Mutating a nanobody against a bacterial CheW-like domain

The target, a bacterial CheW-like domain-containing protein: MANNISVVEDGKKQFIVVKIGSEQYGIDISYVDNIVRMQKITRVPKAQTYFKGIINLRGEIVPVMSIRTRMDLEPDVFTDVTRIIILKLEEHGVLGLIVDEVKEVVTLGPDEIDKVAYDARNSKSNFINGVGKHGEELISLFDTNSIIDESESV

The starting nanobody (VHH): QVQLQESGGGLEQPGGSLRLSCATSGVDLDDVFMGWYRQAPGKQRELVATFAEDTPVIYADFVEGRFTISRDNAKNTVYLQMNGLRPEDTAVYYCHALLISPRRVSWNEYWGQGTQVTVSS

The predicted pose of the binder on its target:
Amino acid sequence: MANNISVVEDGKKQFIVVKIGSEQYGIDISYVDNIVRMQKITRVPKAQTYFKGIINLRGEIVPVMSIRTRMDLEPDVFTDVTRIIILKLEEHGVLGLIVDEVKEVVTLGPDEIDKVAYDARNSKSNFINGVGKHGEELISLFDTNSIIDESESV
Amino acid sequence: QVQLQESGGGLEQPGGSLRLSCATSGVDLDDVFMGWYRQAPGKQRELVATFAEDTPVIYADFVEGRFTISRDNAKNTVYLQMNGLRPEDTAVYYCHALLISPRRVSWNEYWGQGTQVTVSS
């Protein structure tokens, strides 16, 4: 009999809850390949400031991005709980995303997720496609593909 | 379009030397991490060495000072000088480029076709 323990039930999604600044965000676990500790980052020449550099992850060089800088938040404050989430993005490959802390994994059904429309007046809405309800807490749900923006930066 | 072409592989004795070359086109060597990976049969591909302009070279621990990566920007060519070869160095060696866009939130990786290095036991 095939192992069925990893299958999410109908309509439910799993999210890794992370802390970024003072807020909590949910990252769809289907994009997450691994979570690693901070390590030495080698600068990337000529890259945008939110690209902190590259790391050597078990013999593979992986670009690393600061989500705080990408979202125009306060500068990074690295601590012993800072983590790099390794994302697998379909057409772009593997990206390390620096988050302030990894909290837990939650499972949310459709009734626990409210969709959020894009609002040009709120720059943070560019990265969020929903709000999850987990107990009495609200969790901003990350639109993982929105991290990638092939438009030119000014 | 970016193209990477390796050459210089072959058969060598333990303790011998080889120099691998990677001819590049469609990329400015000043804008990318250029490097070498290797893949032995039944194993995952692993970094050997990489660097970009004004960055320190990143060498894998197994290199142990035996290999040296370099570039000749006038020839658009990256080299891997391999000294003190061991049977464990037997693998297909791939040229690799990582381009992180200066203007967009994007990056691309490019791979050569590979060149076989065989070190007899």
């Amino acid at each position: 009999m095939a192992n069925n323990i990893s299958v999410v039930e109908d309509g439910k999604k799993q999210f890794i809850v992370v802390k970024i600044g003072s807020e909590q965000y949910g990252i769809d676990i289907s994009y997450v390949d691994n979570i690693v500790r901070m390590q030495k980052i080698t600068r990337v020449p000529k890259a945008q400031t939110y690209f902190k550099g590259i790391i050597n992850l078990r013999g593979e060089i992986v670009p690393v991005m600061s989500i705080r800088t990408r979202m125009d938040l306060e500068p990074d404050v690295f601590t012993d709980v800072t983590r790099i989430i390794i994302l697998k993005l379909e057409e772009h490959g593997v990206l390390g995303l620096i988050v302030d802390e990894v909290k837990e994994v939650v499972t949310l059904g459709p009734d626990e997720i409210d969709k959020v429309a894009y609002d040009a007046r709120n720059s943070k809405s560019n990265f969020i496609n929903g709000v999850g309800k987990h107990g009495e807490e609200l969790i901003s749900l990350f639109d993982t593909n929105s991290i990638i923006d092939e438009s030119e930066s000014v | 379009q970016v193209q990477l072409q390796e050459s210089g592989g072959g058969l060598e004795q333990p303790g011998g030397s080889l120099r691998l070359s990677c001819a590049t086109s469609g990329v400015d060597l000043d804008d990318v991490f250029m490097g070498w990976y290797r893949q032995a049969p039944g194993k995952q591909r692993e970094l050997v060495a990489t660097f970009a302009e004004d960055t320190p070279v990143i060498y894998a621990d197994f290199v142990e000072g035996r290999f040296t990566i370099s570039r000749d920007n006038a020839k658009n060519t990256v080299y891997l000088q391999m000294n003190g070869l061991r049977p464990e160095d037997t693998a297909v060696y791939y040229c690799h480029a990582l381009l992180i866009s200066p203007r967009r939130v994007s990056w691309n990786e490019y791979w050569g076709q590979g060149t076989q290095v065989t070190v007899s036991s």

The site spanned the target's Thr42 to Phe51 loop, strand residues including Ile54, Ile61, Pro63 and Leu95, and the C-terminal stretch from Ile147 onward. The nanobody met it with all three CDRs and part of its framework. Residues are numbered sequentially along each chain, not by an antibody scheme.

All structures and outcomes here were computed, not measured. Each mutant was built on, and compared with, the best design so far, called the template.

1. The P56D+N108T mutant was predicted to bind the target far worse. Neither Pro56 in CDR2 nor Asn108 in CDR3 had held a steady contact, yet the mutant could not be placed reliably on the target. The contacts did not explain the loss, and neither mutation could be singled out. The starting design remained the template.

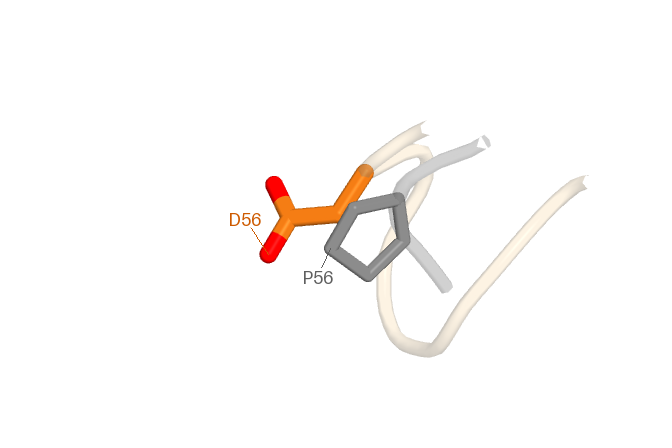
Close-up of P56D, with the old side chain gray and the new one orange; target residues, blue in these views, are too distant to appear here. Dashes in these pictures mark polar contacts in a single prediction; the discussion ignores those that don't recur across predictions.

2. Carrying S101Y, the nanobody was essentially unchanged in predicted binding. Ser101 in CDR3 had only grazed the target's Ala47 and Gln48, and the tyrosine made no lasting contact. The larger ring appeared to be tolerated, but it was not kept.

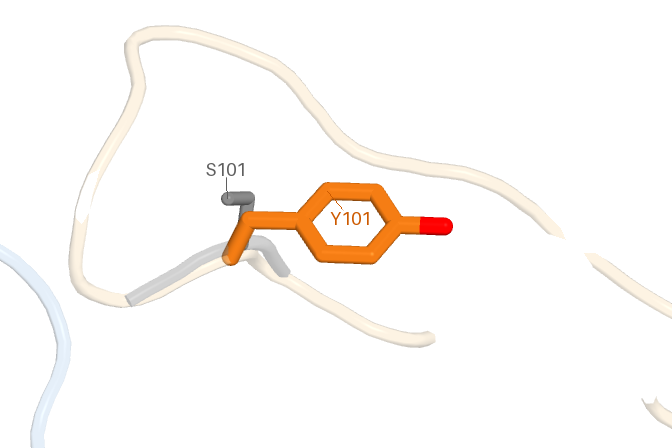
Close-up of S101Y, with no target residue near enough to be shown.

3. In the A52D mutant, the modelled association was far weaker than in the template. Ala52 in CDR2 had rested against the target's Pro45, and with aspartate no dependable binding geometry emerged. A carboxylate pressed against a proline ring would probably shed water without gaining a partner.

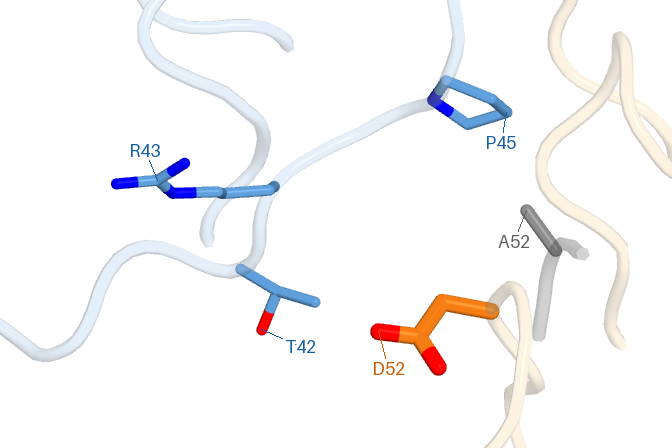
Close-up of A52D with the target's Thr42, Arg43 and Pro45.

4. The A52R mutant was predicted to bind much more poorly. Arginine in place of the methyl group facing the target's Pro45 likewise left the complex uncertain. Since both charges fared badly, the position probably needed something small and uncharged.

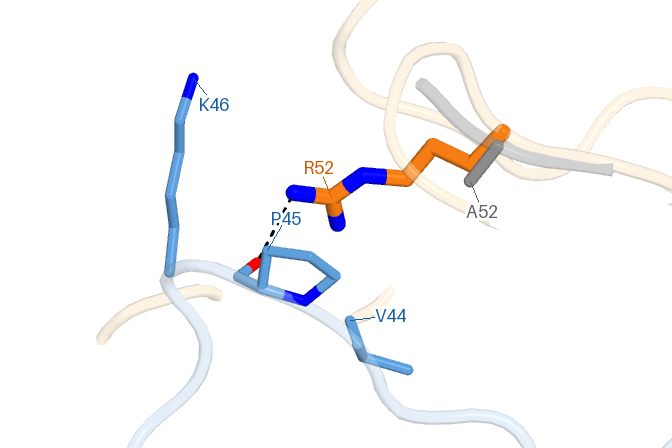
Close-up of A52R with the target's Val44, Pro45 and Lys46.

5. With I100E, the nanobody was severely impaired in predicted binding. Ile100 in CDR3 had lain against the target's Val44 and Phe51, whereas the glutamate mutant had no well-defined placement. The likely cost was trading hydrophobic packing for a charge on a nonpolar patch.

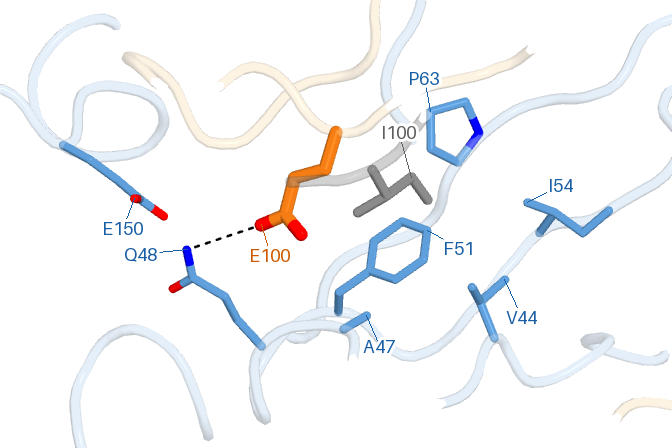
Close-up of I100E with target residues including Val44, Phe51, Ile54 and Pro63.

6. For E53D, the computed interaction was weaker than the template's. Glu53 in CDR2 had merely brushed the target's Pro45, and aspartate kept the charge while shortening the side chain by one methylene. The model nevertheless became unreliable, which so marginal a contact did not explain.

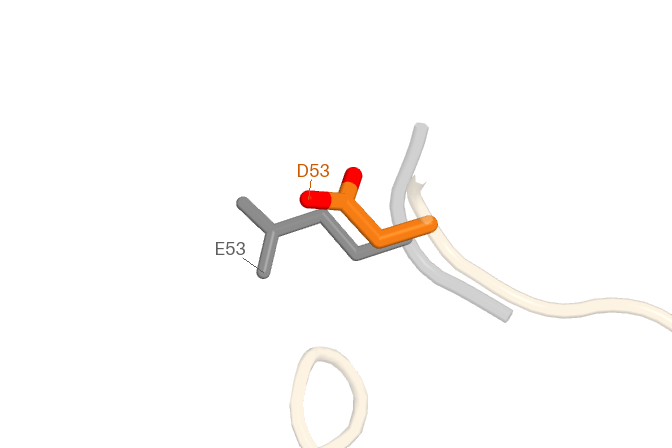
Close-up of E53D, with no target residue within drawing range.

7. The V105I mutant was expected to bind less well. Val105 in CDR3 had nestled among the target's Tyr50, Arg70, Ile147, Ile148 and Asp149, hydrogen bonding to Asp149 backbone to backbone. Isoleucine gave no trustworthy complex, suggesting that this niche had little room for even one more carbon.

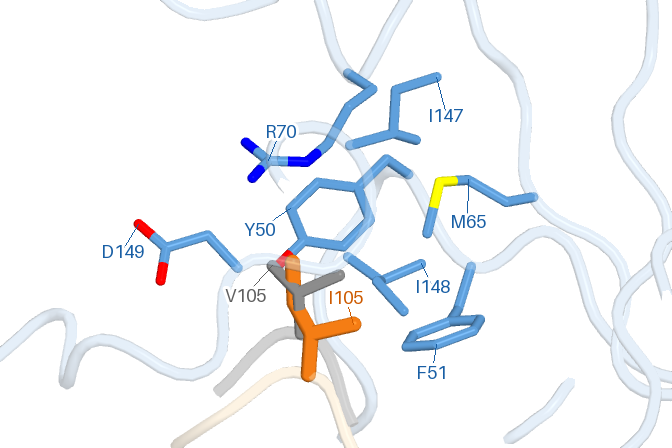
Close-up of V105I with target residues including Tyr50, Arg70, Ile147, Ile148 and Asp149.

8. Carrying T50Q+R103K, the nanobody lost ground in predicted binding. Thr50 in CDR2 had leaned on the target's Ile61, while Arg103 in CDR3 had only skimmed its Gln48 and Ser153. The mutant's position on the target was unresolved. A longer polar side chain may have suited Ile61 poorly, but the two effects could not be separated.

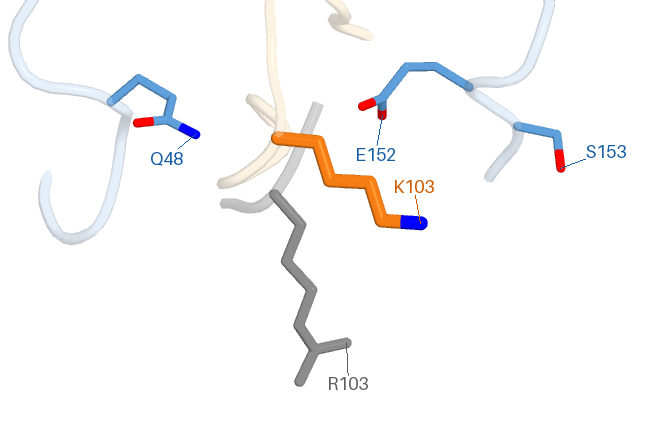
Close-up of R103K with the target's Gln48, Glu152 and Ser153.

9. In the F33W mutant, the modelled attachment was weaker than in the template. Phe33 in CDR1 had covered the target's Thr42, Val44 and Ile54, and tryptophan yielded no convincing arrangement. Both are aromatic, so the bulkier indole may simply have fitted this patch less well.

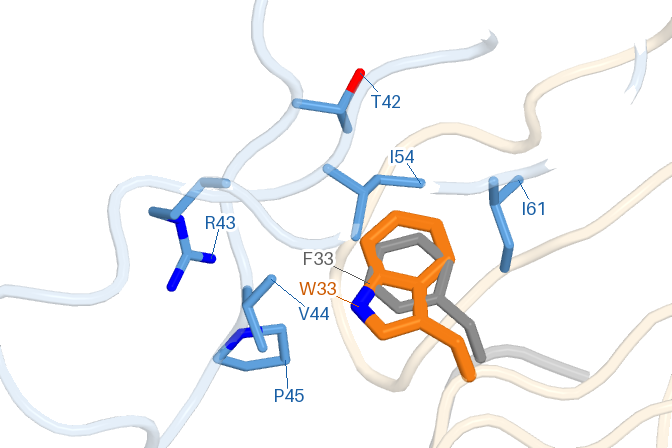
Close-up of F33W with target residues including Thr42, Val44 and Ile54.

10. The T50D mutant was predicted to bind far worse. Threonine had offered a compact, partly nonpolar surface to the target's Ile61, while aspartate left no credible docking. Together with mutant 8, this suggested that strongly polar groups were unwelcome beside that isoleucine.

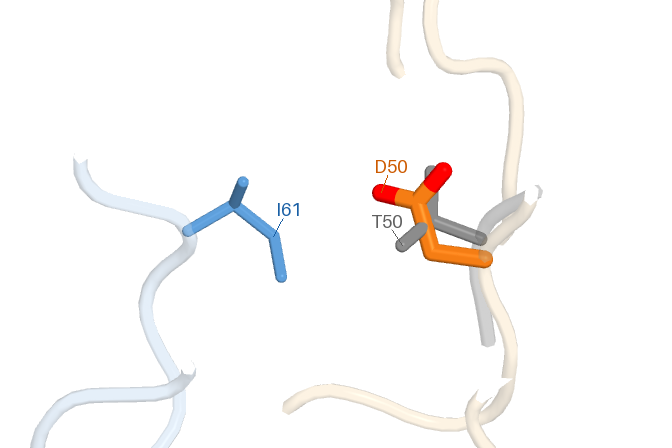
Close-up of T50D with the target's Ile61.

11. With R104Y, predicted binding stayed about level. Arg104 in CDR3 had hydrogen bonded to the backbone of the target's Glu150 and lain along Glu150, Ser151 and Glu152. Tyrosine retained only the packing on Glu150, so the other contacts apparently contributed little. The starting design was still the template.

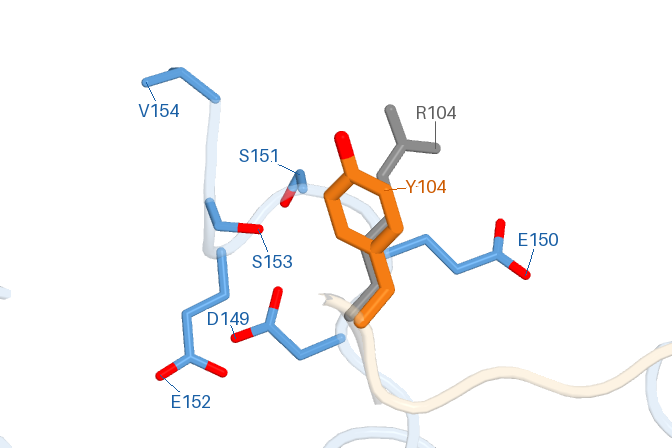
Close-up of R104Y with the target's Asp149 through Val154.

12. In the P102R+N108R mutant, the computed interaction was stronger than in the template. Both positions lay in CDR3. Arg102 preserved the proline's backbone hydrogen bond to the target's Gln48 and added packing against its Lys46, although this brought like charges together. Where Asn108 had lacked a steady partner, Arg108 formed a salt bridge with the target's Glu150. That pairing was a plausible source of the gain, but neither mutation was tested alone. This mutant became the template.

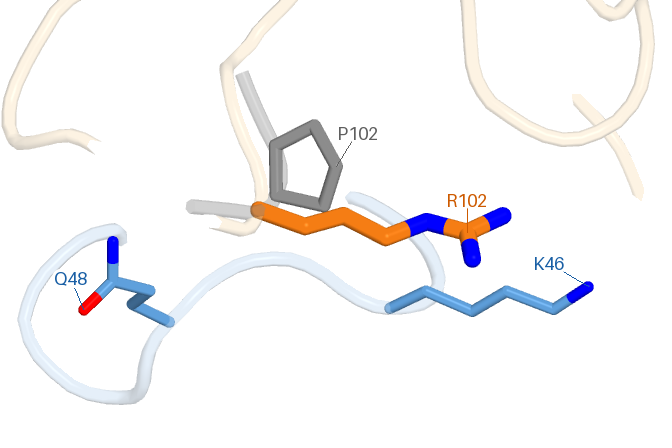
Close-up of P102R with the target's Lys46 and Gln48.

13. The F33Y+W107L mutant was expected to bind much less well and could not be positioned with confidence. Trp107 in CDR3 had filled a largely hydrophobic pocket of the target's Phe51, Pro63, Leu89, His92, Leu95 and Ile148, and had hydrogen bonded to the His92 backbone. Leucine could offer neither that bulk nor a side-chain hydrogen bond. However, Tyr33 also added a hydroxyl to the ring facing the target's Thr42, Val44 and Ile54, so either mutation could have been responsible.

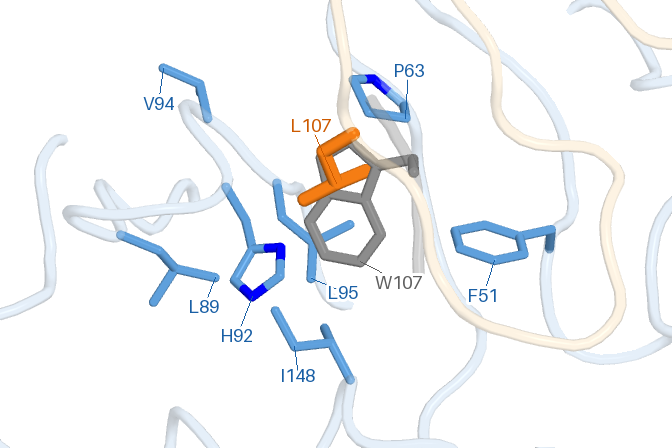
Close-up of W107L with target residues including Phe51, Pro63, Leu89, His92, Leu95 and Ile148.

14. Carrying S101Y, now alongside Arg102 and Arg108, the nanobody was improved in predicted binding. Serine and tyrosine alike only grazed the target's Gln48, so contacts did not account for the gain. The same mutation had been neutral in mutant 2, suggesting that its effect depended on the surrounding loop. It joined the template.

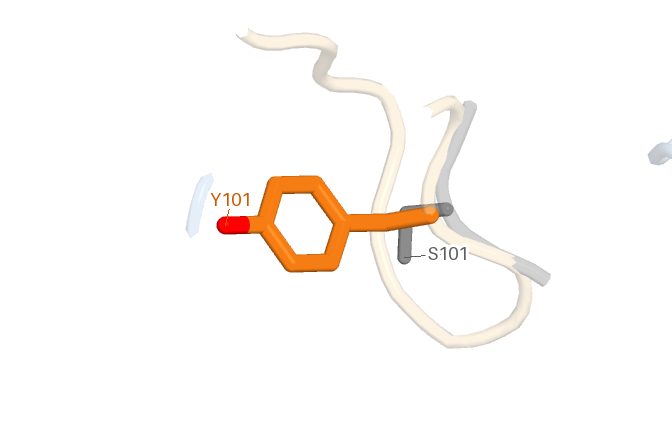
Close-up of S101Y, with no target residue close enough to appear.

15. In the L99R mutant, the modelled association was tighter than in the template. Neither leucine nor arginine at this CDR3 position touched the target consistently, leaving the cause unclear. Longer-range attraction to the target's acidic residues was one possibility. The mutation was carried forward.

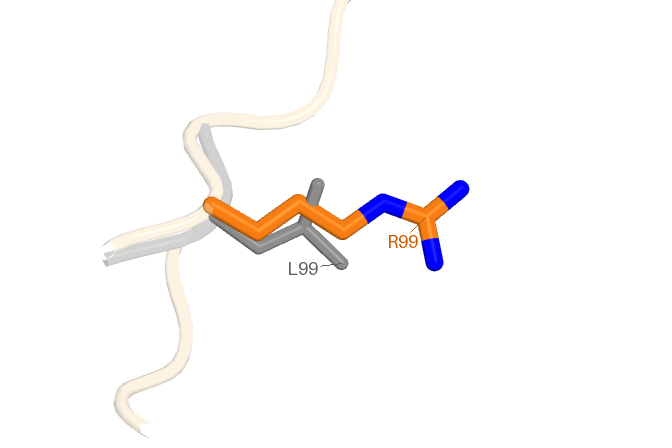
Close-up of L99R, with no target residue lying near enough to draw.

16. The E53T+R102L mutant was predicted to bind far worse, with no reliable complex. Glu53 had only a faint contact with the target's Pro45, while Arg102 had packed against its Lys46 and hydrogen bonded through the backbone to Gln48. Leucine removed the like-charge pairing, yet the mutant still suffered. Since E53D had also hurt, the loss could not be assigned to position 102, and the template was retained.

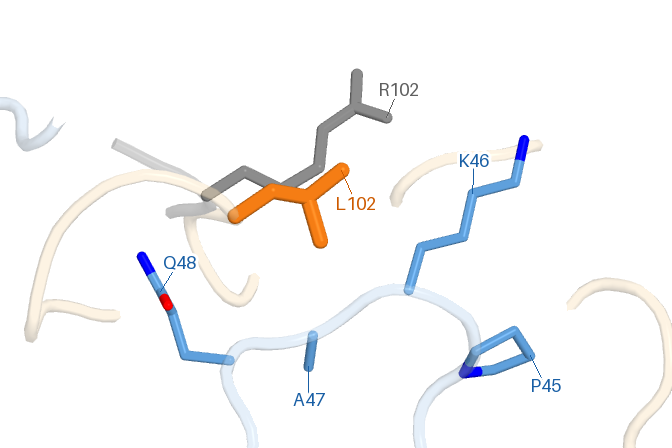
Close-up of R102L with the target's Pro45, Lys46, Ala47 and Gln48.

The best design was mutant 15, carrying L99R+S101Y+P102R+N108R, all in CDR3. It had a confidently modelled interface and was predicted to bind far better than the starting nanobody.

Its sequence: QVQLQESGGGLEQPGGSLRLSCATSGVDLDDVFMGWYRQAPGKQRELVATFAEDTPVIYADFVEGRFTISRDNAKNTVYLQMNGLRPEDTAVYYCHALRIYRRRVSWREYWGQGTQVTVSS

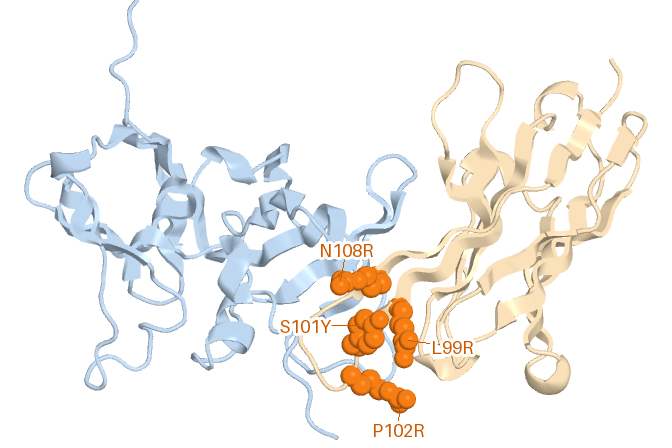
The whole final complex, with the target pale blue, the nanobody pale orange and the side chains that differ from the start as orange spheres.

Against this target, the predictions favored a closely fitted, mostly hydrophobic core. Taking nanobody residues first in each pair, it placed Phe33 on Thr42, Val44 and Ile54, Ile100 on Val44 and Phe51, Val105 against Tyr50 and Arg70, and Trp107 in the pocket around Pro63 and Leu95. It also set small, uncharged Ala52 on Pro45 and Thr50 on Ile61. The nanobody's Tyr37, Leu47, His96 and Leu98 also met the target's Gly59 to Ile61 stretch, but were never varied.

Around that core, the predictions favored a more positive CDR3. In the final model, the nanobody's Arg104 and Arg108 formed salt bridges with the target's Glu150, and its Ser106 and Arg108 hydrogen bonded to the target's His92. Arg99 and Tyr101 helped without a clear contact to explain why. The changes to avoid in the nanobody, by these predictions, were charge at 52, acidic residues at 50 or 100, extra bulk at 33 or 105, and shortening Glu53. Shrinking Trp107 was also suspect, although it was never tested alone.